User: What is the target, and where does the binder sit?

Target sequence: MIRMSALASRLKRRLLPVDRPPDQLVGDPDAPYIFRWRLWPKNPLINAYLHNVVRADDEAALHDHPWPSVSIMLAGTIDETFAARKGEKVRKLRAGDVVLRKSRFAHRLSPVLTEPAWTLFITGPRVREWGFHCAQGWRDWKTFVEARKGGKYNGCDDP

Starting binder: MSKEQEYLEEYLKKNKGKPFDLEAFQEAWRKRMFKSKKGSSLDKKLEQLYDSGDEDEADDLFI

The two are predicted to dock like this:
Amino acid sequence: MIRMSALASRLKRRLLPVDRPPDQLVGDPDAPYIFRWRLWPKNPLINAYLHNVVRADDEAALHDHPWPSVSIMLAGTIDETFAARKGEKVRKLRAGDVVLRKSRFAHRLSPVLTEPAWTLFITGPRVREWGFHCAQGWRDWKTFVEARKGGKYNGCDDP
Amino acid sequence: MSKEQEYLEEYLKKNKGKPFDLEAFQEAWRKRMFKSKKGSSLDKKLEQLYDSGDEDEADDLFI
């Protein structure tokens, strides 16, 4: 994690406030997780999103991604729980922070409810299947879903 | 078209001809979220995407 406050401030002034509705409501339309603006049309190489992250999912399992990413915190605060050598750690992301993440980096995000976060989120090309880091090991997202549909409370539970 | 996209299009139709007002948009959504009887779950959305075979959208669901 790197602090680049001058860059973040310049990006914030250029990108906010937005003057158009989001391109996508991510999550349940009645209670979205993210309001998403695409800076250009989605493509298989590189994508850039302006995100307003407004709630956390209750899913306890850490997830990874099929692509590497860069997050630039523009406003607000997010608590990030992530996999470390000895269990899970929490770090706070604030305006000015720049976070580079490999596709295998396992985490979950929890915005601070009193000030939802604004981020510039840049993703690279798809390089792997993504999933969840369960106590018994990594589980691809499809297997995770199948375990939940089998009546398990948690997608990390064994069938 | 996703349910999220349909809702956005309905909102835009209702507000046709008006400049976009981010604060009004966010307030409308805060009221909607506050009235929700069920907590939202990304797990439910992921199950929907699994069932419909929308793997590209599933790839971008969690950040």

Model: The target is a cupin domain-containing protein from Stappiaceae. Its site spans a proline-rich stretch near the N-terminus, strands rich in aromatics and histidines, and a helix near the C-terminus. The binder is a helical miniprotein of 63 residues. All structures and effects here come from computation, not experiment.

User: Taking the start as our template, is L8I+D43E+E55R predicted to be an improvement?

Model: No, roughly equal, so the template stays. Binder Ile8 loses most of the leucine's packing, and Glu43 meets target Phe144 but drops the Arg148 salt bridge. Binder Arg55 switches salt bridge partners from target Lys142 to Glu129. Gains and losses may cancel.

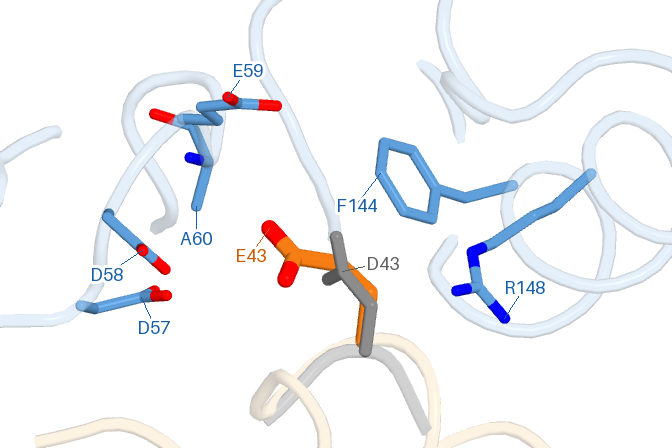
D43E near target Glu59, Phe144 and Arg148, with the old side chain gray, the new one orange and target residues blue. In every panel, a dashed line is a polar contact in that particular model; the text follows the consensus of the predictions, so the two can differ.

User: What's L8F+E47R+I63M likely to do to binding?

Model: Likely nothing. Binder Phe8 still covers target Pro22 and Leu25, while Arg47 keeps target Val145 but loses the Arg148 salt bridge. Binder Met63 occupies the isoleucine's pocket and also reaches target Val53 and Thr119, suggesting another hydrophobic shape fits.

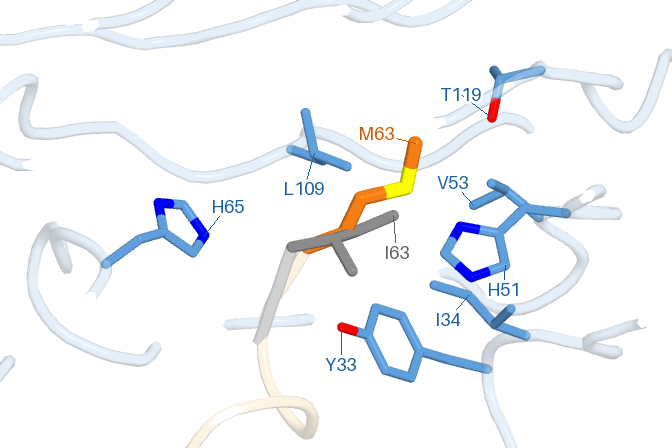
I63M among target Ile34, His51, Val53 and Leu109.

User: Tell me whether E4A+L42P+D43M binds better or worse than the template.

Model: Neither; predicted binding looks about equal. Binder Ala4 retains target Leu25 and Pro29, and Pro42 retains target Tyr33. Binder Met43 removes a negative charge beside target acids and reaches target Phe132 and Phe144, perhaps offsetting its lost salt bridge.

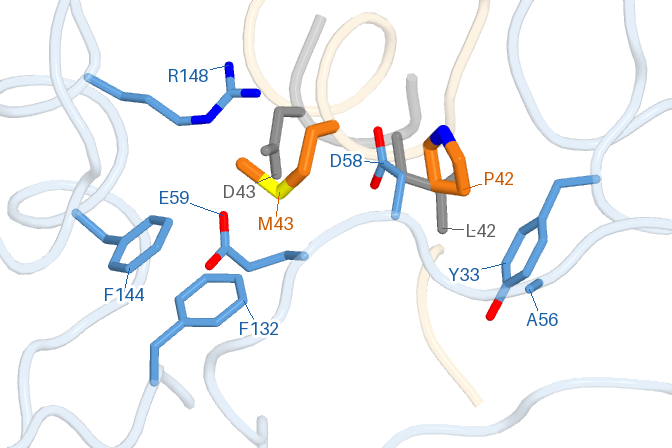
L42P+D43M near target Tyr33, Asp58, Phe144 and Arg148.

User: Were the binder to carry L46Q+L61H, how would it fare?

Model: Likely far worse than the template. No reliable bound arrangement emerges. Binder Leu61 only grazes the target, whereas Leu46 nestles against target Trp130, Phe132, Trp141 and Val145. Polar glutamine in that hydrophobic patch is the likelier cause.

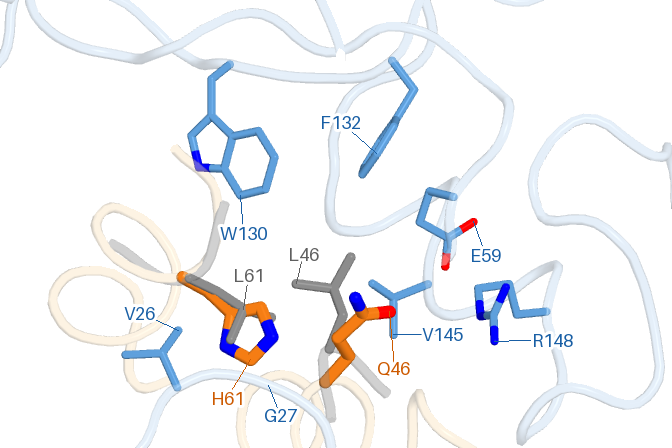
L46Q+L61H with target Val26, Trp130, Phe132 and Val145.

User: Is W29M+R32I predicted to improve on the template?

Model: No, about the same. Binder Met29 keeps only target Phe35 from the tryptophan's broad footprint, and Ile32 gives up the salt bridge to target Asp30. The contacts don't explain why these losses are tolerated.

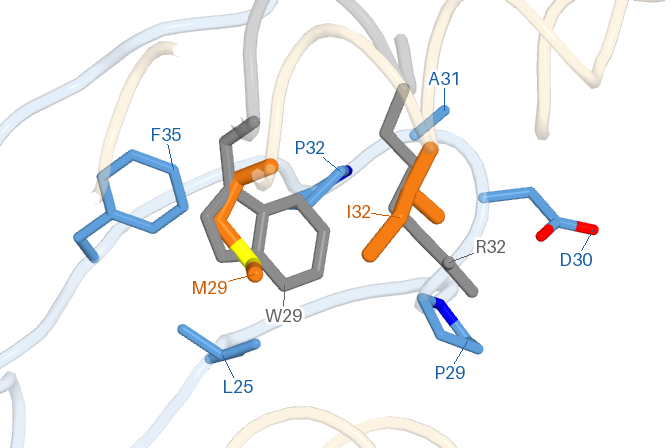
W29M+R32I near target Pro29, Asp30 and Phe35.

User: What's Q5F+F20I+L46Y likely to do to binding?

Model: Likely diminish it greatly. Binder Phe5 gains packing around target Pro22, but Ile20 lets go of target Asp19 through Pro21. Binder Tyr46 leaves target Trp130 and Trp141 and hydrogen-bonds to Glu59. The binder shifts, possibly because that ring is too bulky.

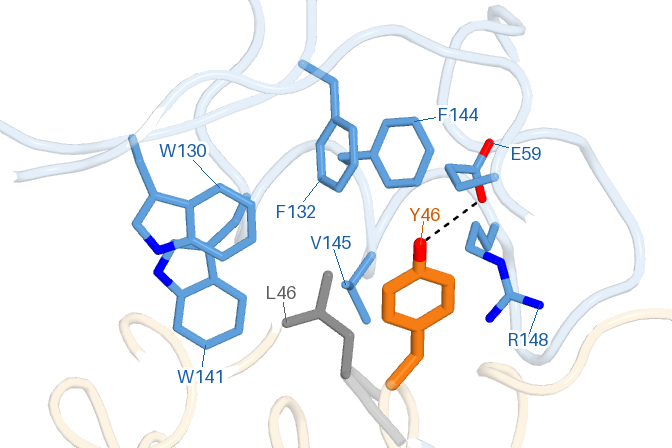
L46Y among target Glu59, Trp130, Trp141 and Phe144.

User: Does W29L+K44D leave binding better or worse?

Model: Far better, by prediction, and this mutant becomes the template. Binder Leu29 preserves the packing against target Leu25, Pro29, Pro32 and Phe35. Asp44 replaces an unengaged lysine and pairs with target Arg148, while binder Lys3 gains salt bridges to target Asp28 and Asp30. Better charge matching may contribute, though neither mutation is tested alone.

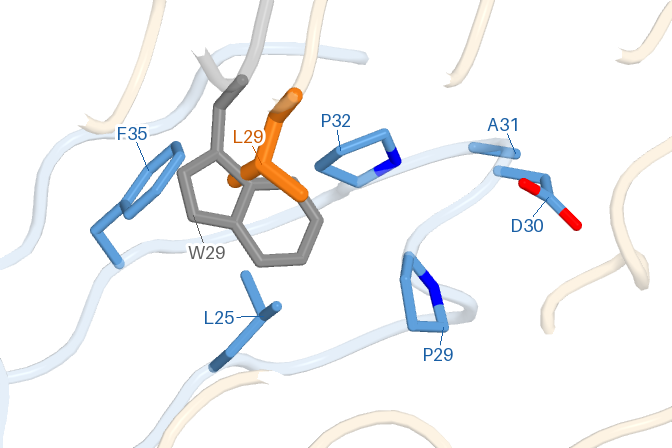
W29L beside target Leu25, Pro29, Pro32 and Phe35.

User: Were this template to carry R32H+D43M, how would it fare?

Model: Likely far worse. Binder Met43 lies against target Glu59, Phe144 and Arg148, but His32 loses the salt bridge to target Asp30, and binder Lys3 loses its bridges too. A looser hold on that acidic loop may be responsible.

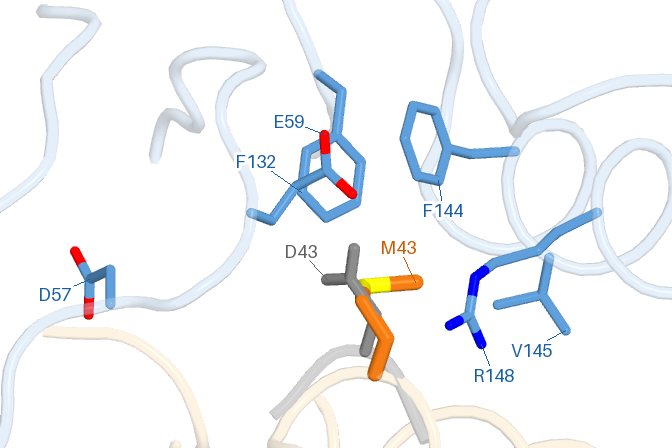
D43M near target Glu59, Phe144 and Arg148.

User: Is K38R+L42P a predicted improvement?

Model: No, a large step backward. Binder residue 38 hardly reaches target Asp30 either way. Binder Pro42 keeps target Tyr33 and trades Asp57 for Asp58, while the binder's first helix loses contacts. Proline appears in an earlier neutral mutant, so the cause is unclear.

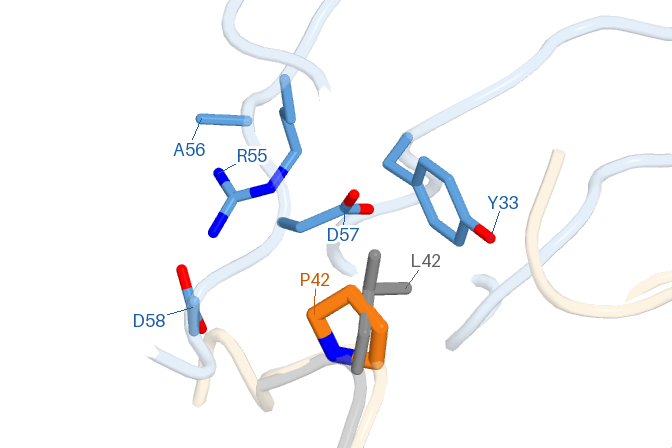
L42P beside target Tyr33, Asp57 and Asp58.

User: What's R32I+D59F likely to do to binding?

Model: Likely diminish it sharply. Binder Ile32 disengages from target Pro29 and Asp30. Phe59 finds aromatic neighbors but sacrifices the salt bridge to target Arg126 and hydrogen bond to Trp130. The binder shifts, suggesting the added packing cannot compensate.

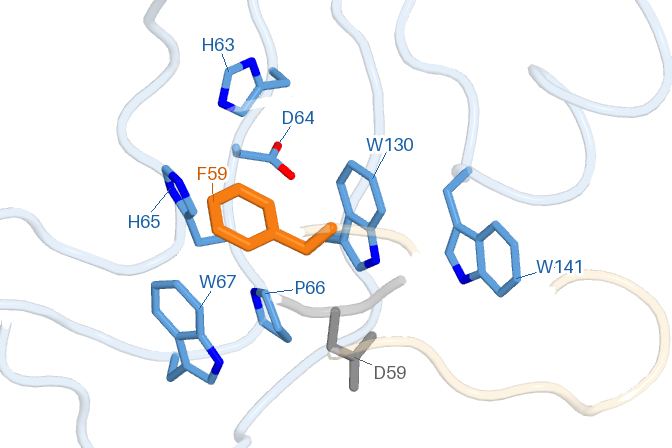
D59F among target His63, His65, Trp67 and Trp130.

User: Tell me whether Y50H+D60P binds better or worse.

Model: Far worse, as modelled, with no dependable placement. In the template, Tyr50 lies along the target helix, and Asp60 bonds to target Arg36, Lys42, Tyr49 and Trp67. Histidine's shorter reach and proline's lack of a carboxylate or backbone NH could both matter.

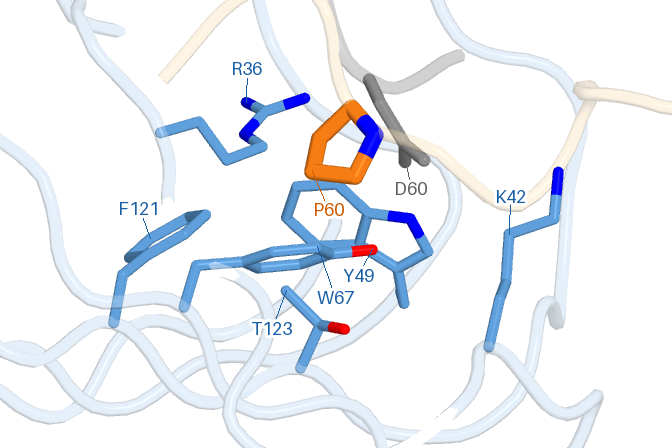
D60P with target Arg36, Lys42, Tyr49 and Trp67.

User: How would a binder carrying E4K+L46F fare?

Model: Likely far worse than the template. Binder Lys4 merely brushes target Pro29, and neighboring Lys3 loses its salt bridges. Binder Phe46, like the earlier tyrosine, loses target Trp130 and Trp141, suggesting shape matters as well as hydrophobicity.

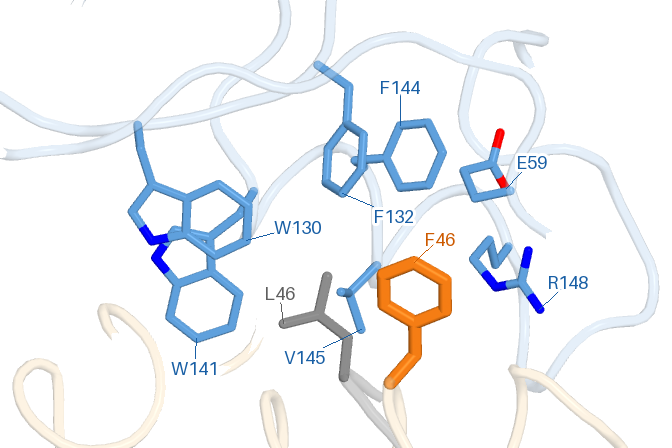
L46F among target Trp130, Phe132, Trp141 and Phe144.

User: Is L42I+D44S expected to beat the template?

Model: No, a step backward. Binder Ile42 preserves the leucine's packing, but Ser44 cannot form the salt bridge to target Arg148, and binder Lys3 loses its bridges. That is consistent with a useful negative charge at binder position 44.

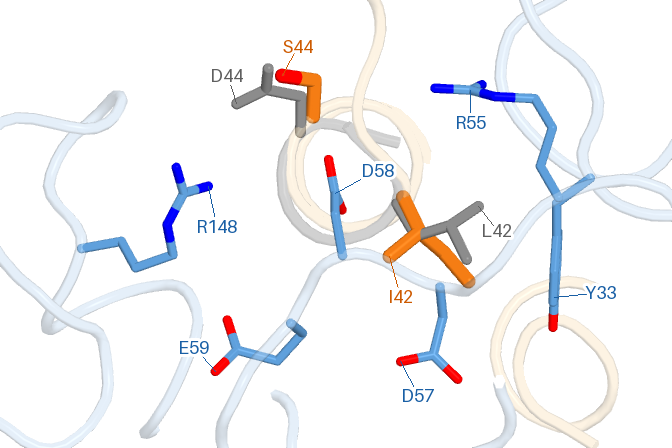
L42I+D44S near target Tyr33, Asp57 and Arg148.

User: What's L42K+D43E+D59R likely to do to binding?

Model: Likely weaken it greatly. Binder Lys42 and Glu43 form salt bridges with target Asp57 and Arg148, respectively. However, binder Arg59 brings positive charge near target Lys42 and Arg126 and loses the Trp130 hydrogen bond, which may outweigh those gains.

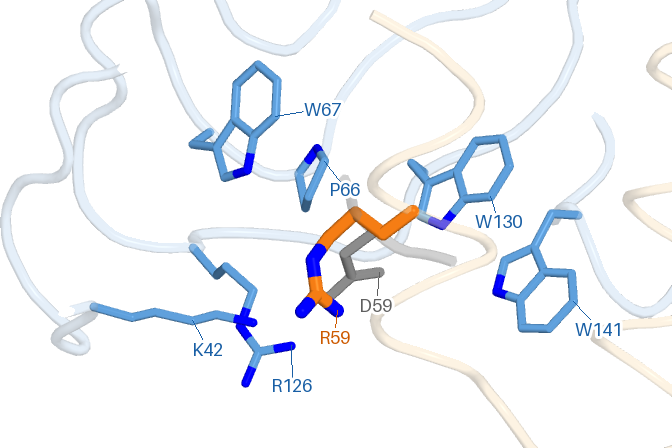
D59R near target Lys42, Arg126 and Trp130.

User: Does E4A+R32H+G39K leave binding better or worse?

Model: Worse, by prediction. Binder Ala4 loses target Gly27, His32 forfeits the salt bridge to target Asp30, and Lys39 only skims target Arg55. The target loop seems less firmly held.

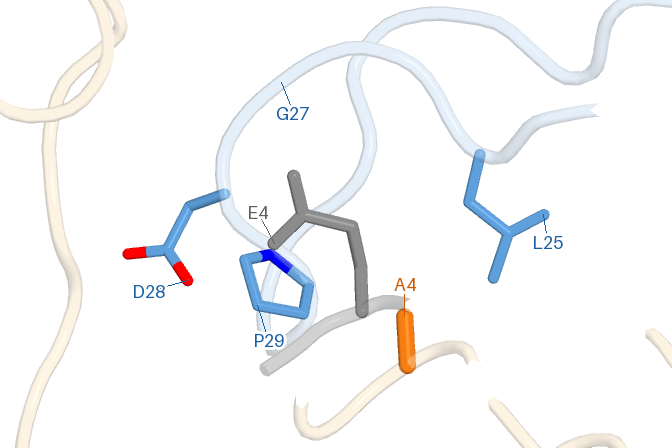
E4A beside target Leu25, Gly27 and Pro29.

User: Were the binder to carry E4Q+F25Y+Y50E, how would it fare?

Model: Likely far worse. Binder Gln4 and Tyr25 retain their packing partners, but Glu50 abandons target Trp141, Lys142 and Glu146 and pairs with Arg148. The binder shifts, plausibly because the ring at position 50 is gone.

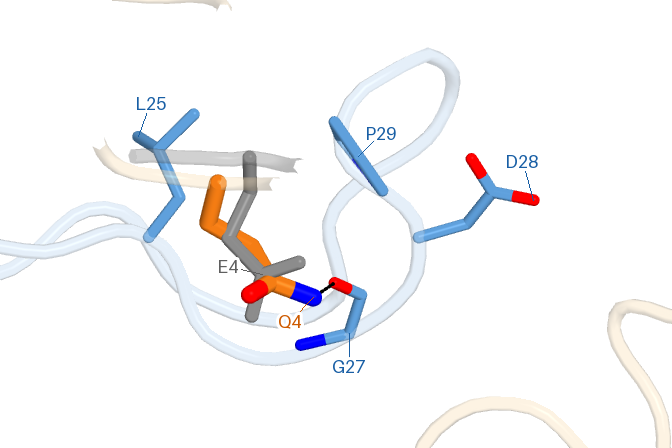
E4Q beside target Leu25, Gly27 and Pro29.

User: Is K3R+G39K+D59N predicted to be an improvement?

Model: Yes, and this mutant becomes the template. Binder Arg3 maintains the salt bridges to target Asp28 and Asp30, while Lys39 makes little contact. Binder Asn59 loses the bridge to target Arg126 but keeps Pro66 and the Trp130 hydrogen bond, suggesting its charge is dispensable. Binder Ser40 moves a backbone hydrogen bond from target Asp28 to Arg55, but no contact clearly explains the gain.

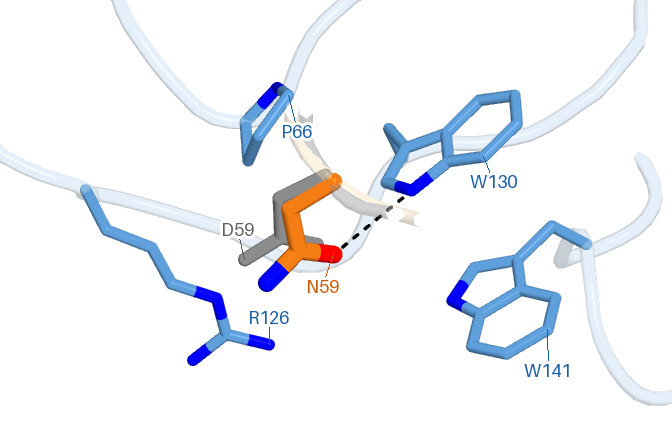
D59N near target Pro66, Arg126 and Trp130.

User: What's R32H+M33A+K38R likely to do to binding?

Model: Likely enhance it, making this the new template. Binder His32 keeps target Pro29 without the Asp30 salt bridge, Ala33 still touches that aspartate, and Arg38 stays peripheral. Binder Ser40 gains hydrogen bonds to target Asp30, perhaps given room by smaller neighbors. R32H and K38R also occur in poorer mutants, so context seems important.

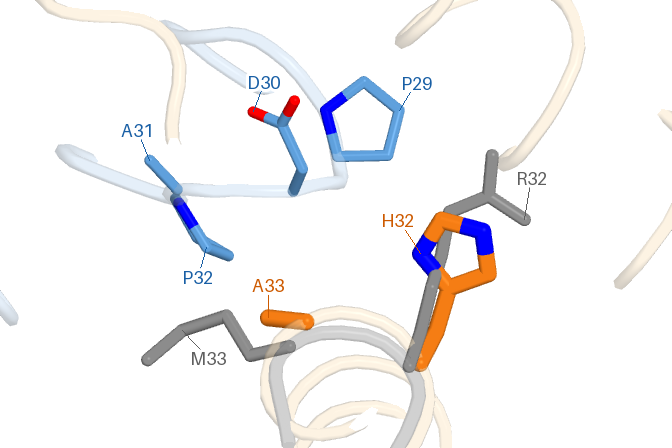
R32H+M33A beside target Pro29, Asp30 and Ala31.

User: Tell me whether A33Y+Y50R+N59M binds better or worse.

Model: Far worse, as predicted, and the new contacts cannot be reliably placed. Binder Arg50 removes the ring lying against target Trp141, Met59 removes the amide bonded to target Trp130, and Tyr33 adds bulk beside target Asp30. Any could contribute.

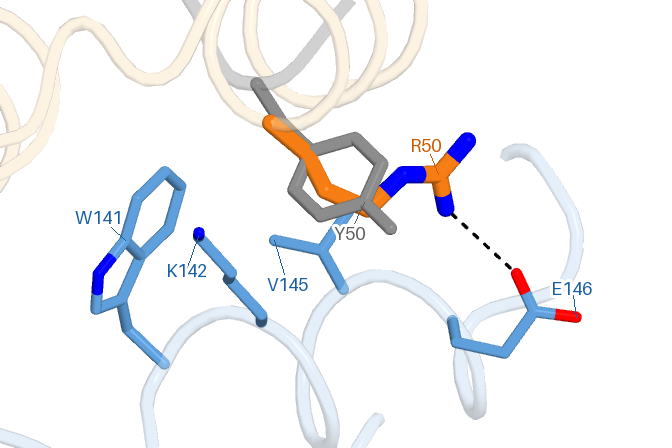
Y50R with target Trp141, Lys142, Val145 and Glu146.

User: Which design is best overall?

Model: The one carrying K3R+W29L+R32H+M33A+K38R+G39K+K44D+D59N. It is predicted to bind far better than the start, with a confidently modelled interface.

Final sequence: MSREQEYLEEYLKKNKGKPFDLEAFQEALRKHAFKSKRKSSLDDKLEQLYDSGDEDEANDLFI

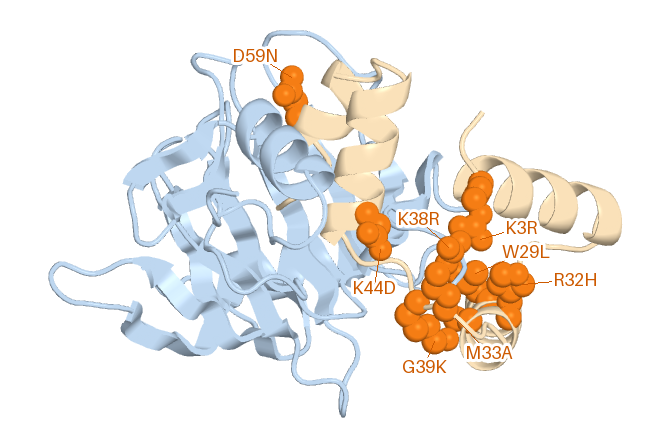
The whole final complex, with the target pale blue, the binder pale orange and side chains that differ from the start as orange spheres.

User: What does this target want from a binder?

Model: The predictions favor binder Leu46 against target Trp130, Phe132, Trp141 and Val145, with binder Tyr50 along the target helix. At the binder's tail, they favor Asn59 or Asp59 bonding to target Trp130, Asp60 pairing with target Lys42, and hydrophobic residues at 62 and 63. Binder Phe20, Leu22, Phe25 and Leu29 supply nonpolar packing on the proline-rich stretch and nearby strands.

They also favor a positive binder residue 3 near target Asp28, an acidic residue 44 near target Arg148, and polar partners for target Asp30. Mutants fare poorly with polar or aromatic residues at binder position 46, replacements for Tyr50, bulky or positive residues at 59, or proline at 60. Because mutations always come in groups, each single-position preference remains an inference.